Target, a nuclear transport factor 2 family protein from Bradyrhizobium: MLKALFASASLAALALATPARAQEAKHDAEKLAVAYQDCVGKHDAACVASLYSKEGVQINPGGVFSDLKATYEKSFKDGTDHIVIRVSHVQPLSNDLVVADGDTDIFIKNDKGETKKVTMF

Starting design, a 93-residue minibinder: GAVIFIFRKDDDDGEPKLYPPYPFDPDNEEARKLYKAWWKAFREIFADEDDDDAAEQAVDSLKKRLARLKKASGEFVSIFKALIELLKKAAKA

Here is the predicted structure of the unmutated complex.
Amino acid sequence: MLKALFASASLAALALATPARAQEAKHDAEKLAVAYQDCVGKHDAACVASLYSKEGVQINPGGVFSDLKATYEKSFKDGTDHIVIRVSHVQPLSNDLVVADGDTDIFIKNDKGETKKVTMF
Amino acid sequence: GAVIFIFRKDDDDGEPKLYPPYPFDPDNEEARKLYKAWWKAFREIFADEDDDDAAEQAVDSLKKRLARLKKASGEFVSIFKALIELLKKAAKA
């Protein structure tokens, strides 16, 4: 077992680099998720939009949204209260890109002032 | 609900910023068509389709089309492989 790992020195080097890069990428993904939750929880649409690059979009069952400020202004007007984001898997890619996947719970306040969880994806 | 996001550190402030989940080269028509096919398959899975064979066929078709794509950056290929894995994961849920 250990001898096979040492015989694959290049694999060992890739394994060491992969965990370290994956951990840095996971830290960045969690940082972004925290910032996103904070911006949404404050109902600050400009704050949410600032988390996106110029090319950035949100894609959901309703469509593709590039004007994130306007999108979130409407979302807050429609009762969106806060979001909880849980990061599950983080995969570093070439050129400093990272793909992350996870789960969200979106909480919306109804006409009676009650905050309820909804599922979008 | 399930979420996917793509990001990298911003050149100006070093903070992670969200990027679109499709190629950054708008001139690659074939890559855009492949993304459109992926989004169609993804949306159909969320439409609560019962046919596991259709989802598997969509995944297989996308893999073959990706393998034949001639003018794709390594970045696009890596992103799209991750998107195909997300389809497989969503189809099992």

At the start, the binder's first strand paired with the target strand running from V98 to T104, and its second strand hydrogen-bonded to the backbone of target L51 and S53. Side chains from both reached a target helix bearing D28, A29, L32 and Y36, while the binder's third helix rested on target L93 and L97. All structures and outcomes here were computed, and none was measured.

## Round 1

V3N/Y19K/P21H/E75Q scored far below the starting design, and no reliable pose emerged. Binder V3 had lain against target G102, D103 and T104, Y19 against S53, P21 against I59 and E75 against L97. Asparagine suits a strand less well than valine and may have loosened the pairing, but no single change could be blamed.

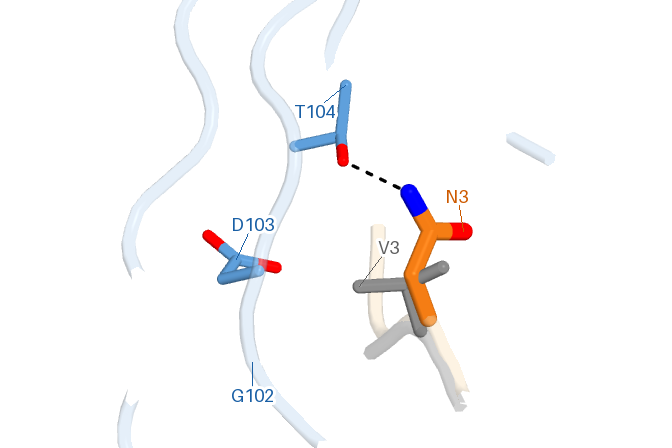
V3N beside target G102, D103 and T104, with the old side chain gray, the new one orange and the target blue. Here and below, any dashes link polar atoms that lie close in one sampled model; some don't hold up in repeat predictions, and the text doesn't count them.

## Round 2

With I4T/I6L/F7S/K17Y, predicted binding was much weaker, again without a dependable pose. Binder I4 and I6 had touched target V99, K17 had followed L51 to S53, and F7 had covered D28, A29, L32 and V98. A small, polar serine would probably leave that largely hydrophobic patch unfilled.

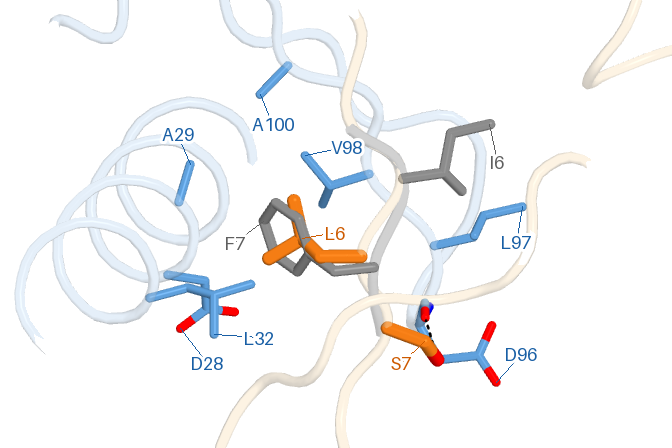
I6L and F7S near target A29, L32, L97 and V98.

## Round 3

F7W/K9M/P16E was predicted to be very harmful, and the binder could not be placed with confidence. Methionine could not keep binder K9's salt bridge to target D28, and glutamate put a charge where P16 had met target L32. Tryptophan may also have been too bulky for position 7.

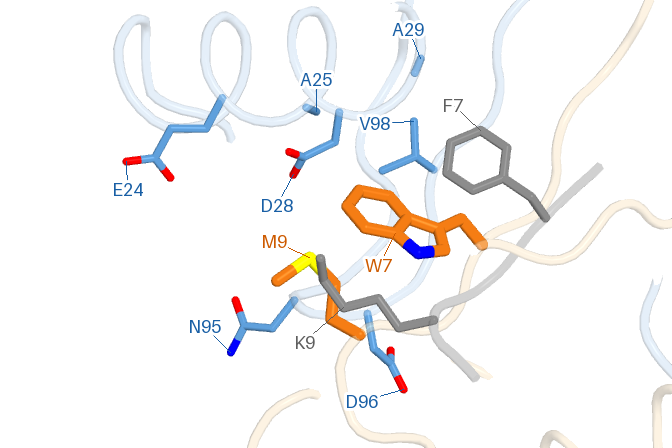
F7W and K9M near target E24, D28, A29 and V98.

## Round 4

F7R/K9E/I79T also fell far below the start and gave no trustworthy complex. Arginine brought charge to the hydrophobic patch, glutamate at binder position 9 would be expected to repel target D28, and threonine shortened the side chain that had met target L97.

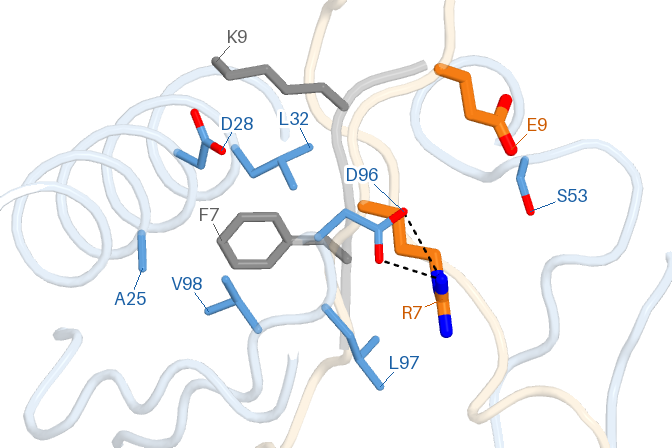
F7R and K9E near target D28, L32, D96 and V98.

## Round 5

F5Q/P20G was expected to reduce affinity, and its pose was uncertain. Binder F5 had sat against target A29 and A100, a nonpolar surface with little to offer a glutamine amide. Glycine removed the proline ring that had touched target E55. The starting design remained the current lead.

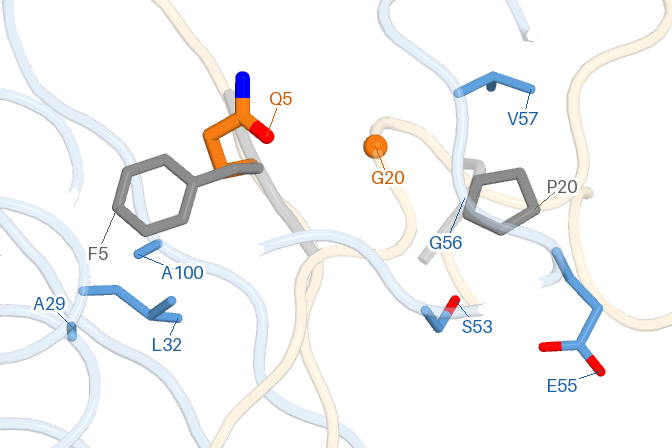
F5Q and P20G near target A29, L32, E55 and A100.

## Round 6

P20G/P21F/Y22V/A82Q scored above the start and became the current lead. The pose shifted. Where binder P21 had only leaned on target I59, F21 settled among Y36, Y52 and I85 and formed backbone hydrogen bonds with V57 and I59. Unlike proline, phenylalanine has a backbone NH to donate, which plausibly helped extend the strand pairing.

Binder Y19 also paired with target V57, V22 met I59, and Q82 reached I59 and V64, while E75 left L97. G20 only grazed the target, and its presence here made F5Q the likelier liability in round 5.

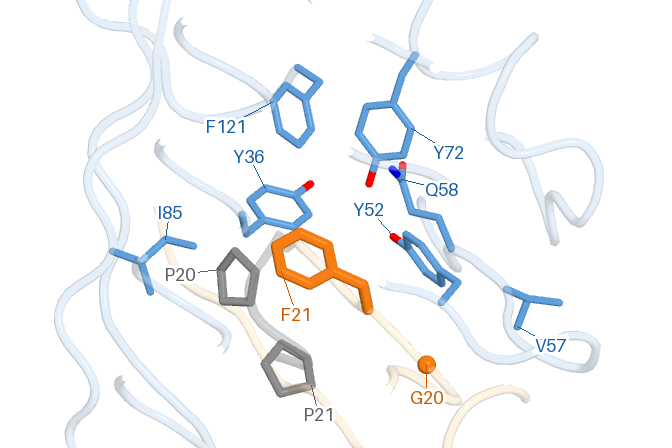
P21F and P20G near target Y36, Y52, V57 and I85, with the old binder laid onto the new pose.

## Round 7

F5L/F7I/Y19V/P23Q scored level with the current lead and was not kept. Binder L5 lost the ring's packing, I7 still covered target A29 and L32, and Q23 added hydrogen bonds to target Q58 and I59. Positions 5, 7 and 19 all kept their backbone pairing, which may explain why smaller hydrophobic side chains were tolerated.

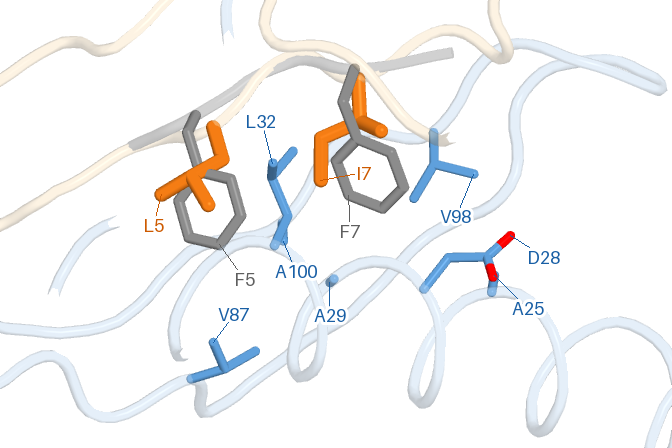
F7I and F5L near target A29, L32, V98 and A100.

## Round 8

K17R/Y19V/F24M was predicted to be harmless but no help, so the lead stood. Binder R17 reproduced lysine's hydrogen bond to the target S50 backbone and its contacts with L51 to S53. V19 again stayed paired with target V57, and position 24 hardly reached the target in either form.

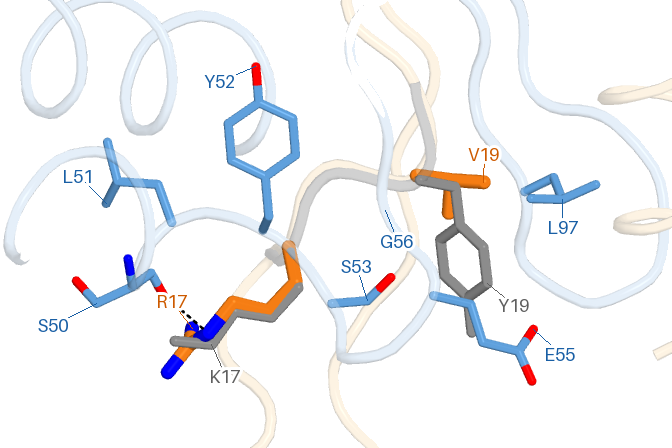
K17R and Y19V near target S50, L51, Y52 and S53.

## Round 9

F5Y/E49K/A91E left predicted binding about the same and was set aside. Binder Y5 retained most of the ring's packing, and its hydroxyl found the backbone of target A29. Position 49 had no lasting contact either way, while position 91 lost a backbone hydrogen bond to target N95.

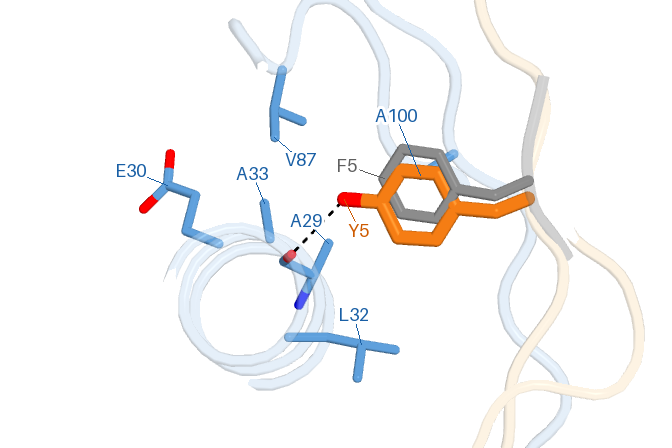
F5Y near target A29, L32, V87 and A100.

## Round 10

A2K/F7I/A58F was expected to enhance affinity and was carried forward. Binder A2 had only brushed the target, whereas K2 formed a salt bridge with D103. I7 held target A29, L32 and V98, and F58 made no steady contact. Since F7I had appeared in a neutral set, the new charge pair was an appealing explanation, though it was not isolated.

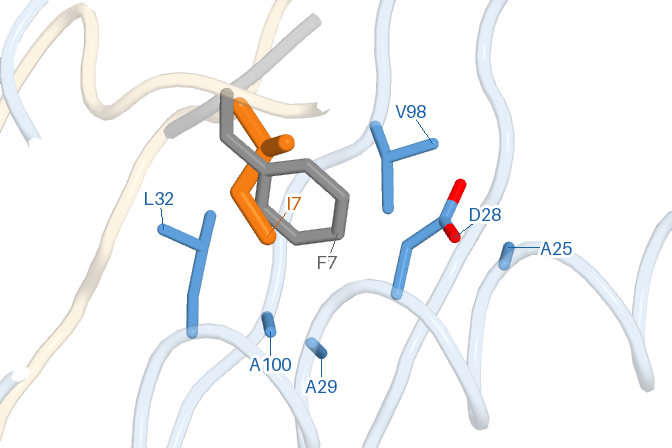
F7I near target A29, L32 and V98.

## Round 11

V3M/I79A/L86K scored below the current lead. Binder M3 kept its pairing and added contact with target D101. In the shifted pose, however, binder I79 had been resting on target N60 and P61, and L86 on V57 and I59. Neither replacement held on, suggesting that the third helix needed substantial nonpolar side chains there.

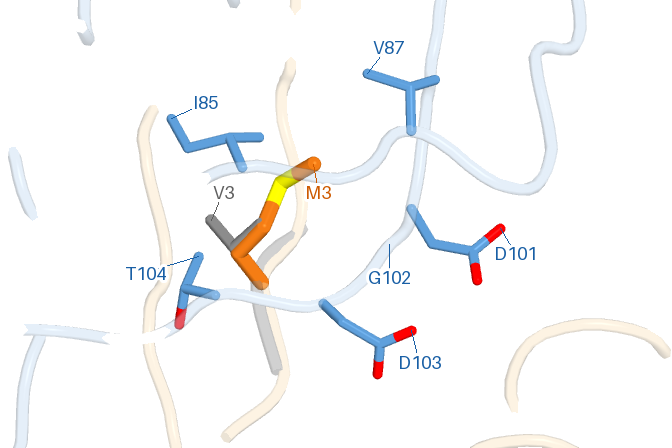
V3M near target D101, G102 and T104.

## Round 12

Predicted binding was weaker with P16L/F21E. Binder E21 kept the backbone pairing and even hydrogen-bonded to target Y36 and Y52, but gave up the ring's packing against them and I85. Those bonds probably could not repay the cost of burying a carboxylate. Binder L16 also lost proline's contact with target L32.

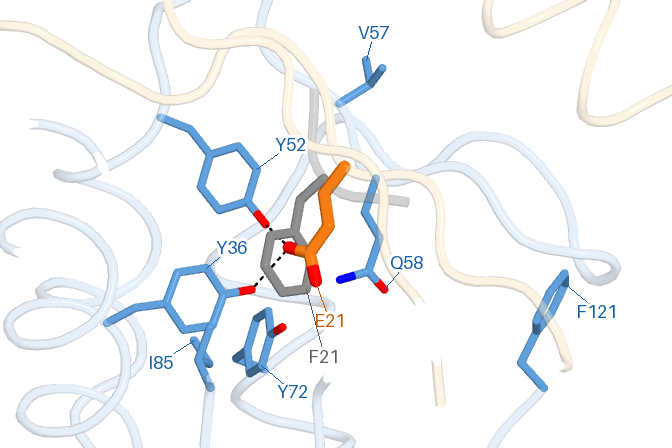
F21E near target Y36, Y52, Q58 and I85.

## Round 13

K2E/I4L/Y19I was predicted to be harmful. Reversing the charge at binder position 2 broke the salt bridge and put an acid beside target D103, consistent with a role for K2. Binder I19 stayed paired with target V57 but lost tyrosine's hydrogen bond to E55. L4's new contact with target D101 evidently did not compensate.

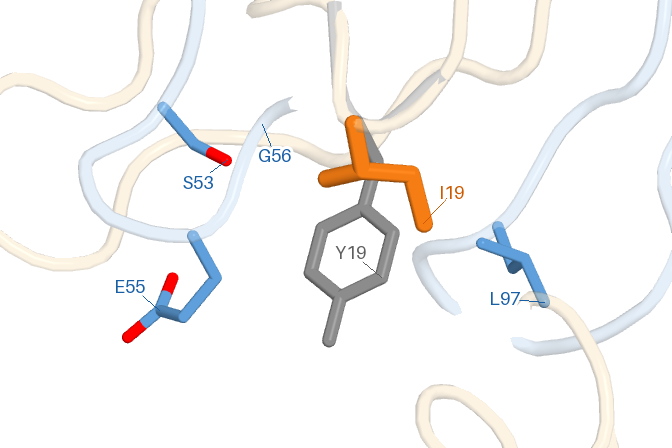
Y19I near target S53, E55 and G56.

## Round 14

F46L/I79L scored above the current lead and replaced it. Binder position 46 moved from target L93 to Q91, L79 kept isoleucine's contacts with N60 and P61, and binder F5 gained A33 and I85. A better fit was possible, but these modest differences did not clearly explain the gain.

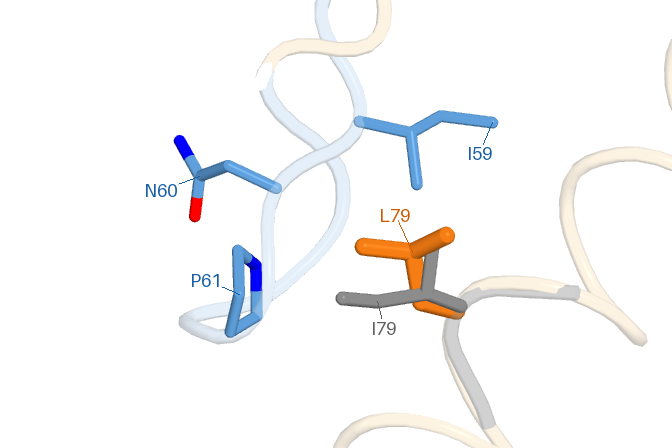
I79L near target I59, N60 and P61.

## Round 15

R8A/P16A was expected to reduce affinity. Binder A8 no longer reached target L97, and A16 kept D28 but lost L32, as leucine had. Every replacement of P16 came in a poorer design, hinting that its ring suited this spot, though it was never changed alone.

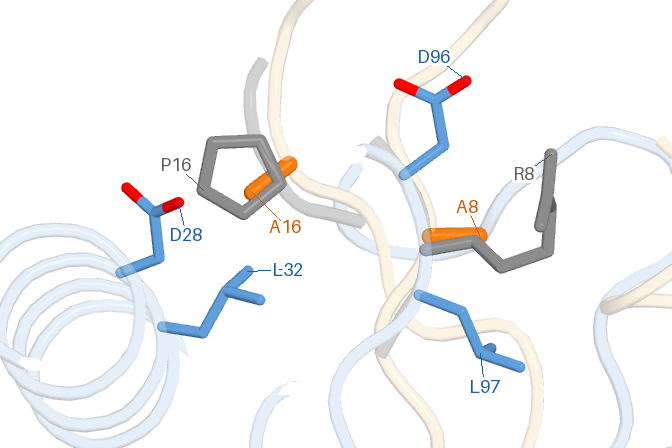
P16A and R8A near target D28, L32, D96 and L97.

## Round 16

With R8K/F42M, predicted binding was stronger, and both changes were kept. Binder K8 exchanged arginine's packing on target L97 for a salt bridge with D96, while M42 covered target H89, Q91 and V99 as phenylalanine had. Binder K9 and Y35 gained contacts with target D96 and D101, respectively. The new charge pair may have contributed.

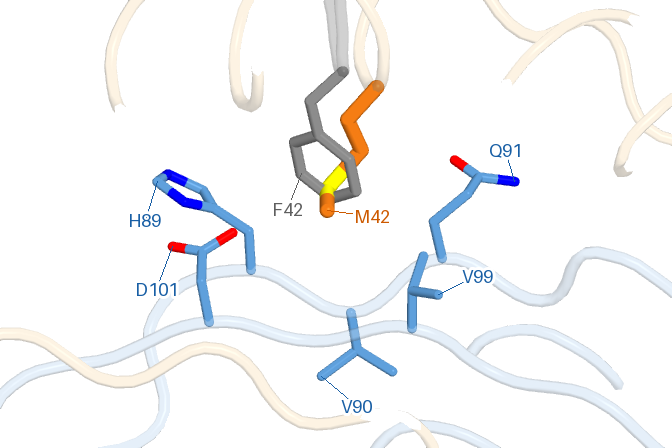
F42M near target H89, Q91 and V99.

## Round 17

V3M/W39V/L46A was predicted to be helpful and became the current lead. Binder M3 now reached target I85, V87 and D101, beyond valine's range. V39 lost tryptophan's contact with target H89, and A46 replaced a leucine that no longer touched steadily. Methionine's reach may have helped, and its return suggested that the helix changes had caused round 11's decline.

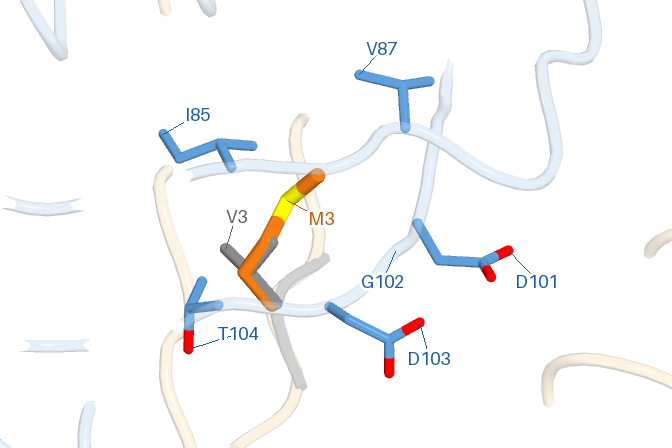
V3M near target I85, V87, D101 and T104.

## Round 18

F5L/A47G made little difference to predicted binding and was not adopted. Binder L5 traded contact with target A33 for packing on A100 while keeping its backbone hydrogen bonding. Position 47 had no stable target contact before or after.

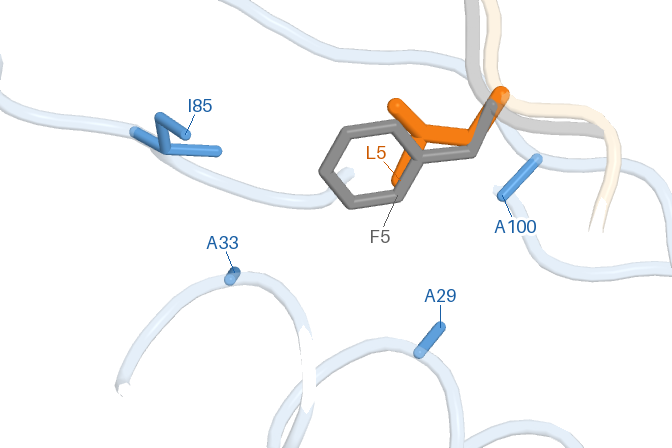
F5L near target A29, A33, I85 and A100.

## The resulting design

The round 17 design was the best overall, scoring far above the start with a confidently predicted interface: GKMIFIIKKDDDDGEPKLYGFVPFDPDNEEARKLYKAWVKAMREIAADEDDDDAAEQFVDSLKKRLARLKKASGEFVSLFKQLIELLKKAAKA

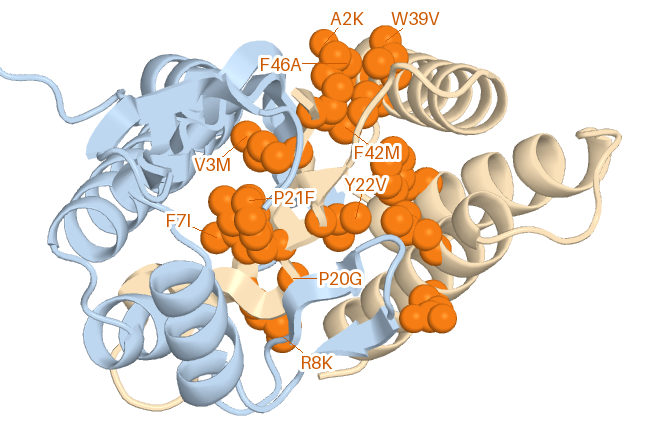
The whole final complex, with the target pale blue, the binder pale orange and side chains that differ from the start as orange spheres.

## What this target wants

The predictions favored backbone pairing along two target edges: D96 to T104 with the binder's first strand, and L51, S53, V57 and I59 with its second. Between them, they favored hydrophobic binder side chains: methionine at 3 toward target I85 and V87, phenylalanine, tyrosine or leucine at 5, isoleucine or phenylalanine at 7, and phenylalanine at 21 against target Y36 and Y52. Binder L18, never varied, covered target L32, Y36 and Y52.

Around this core, the models favored lysines at binder positions 2, 8 and 9, facing target D103, D96 and E24. They also favored keeping binder P16 and sizeable aliphatic residues at 79 and 86, over target P61, V57 and I59.

The changes to avoid, judged from predictions of grouped changes, were glutamine at binder position 5, serine, arginine or tryptophan at 7, glutamate at 2, 9 or 21, and small or charged residues on the third helix's hydrophobic contact face.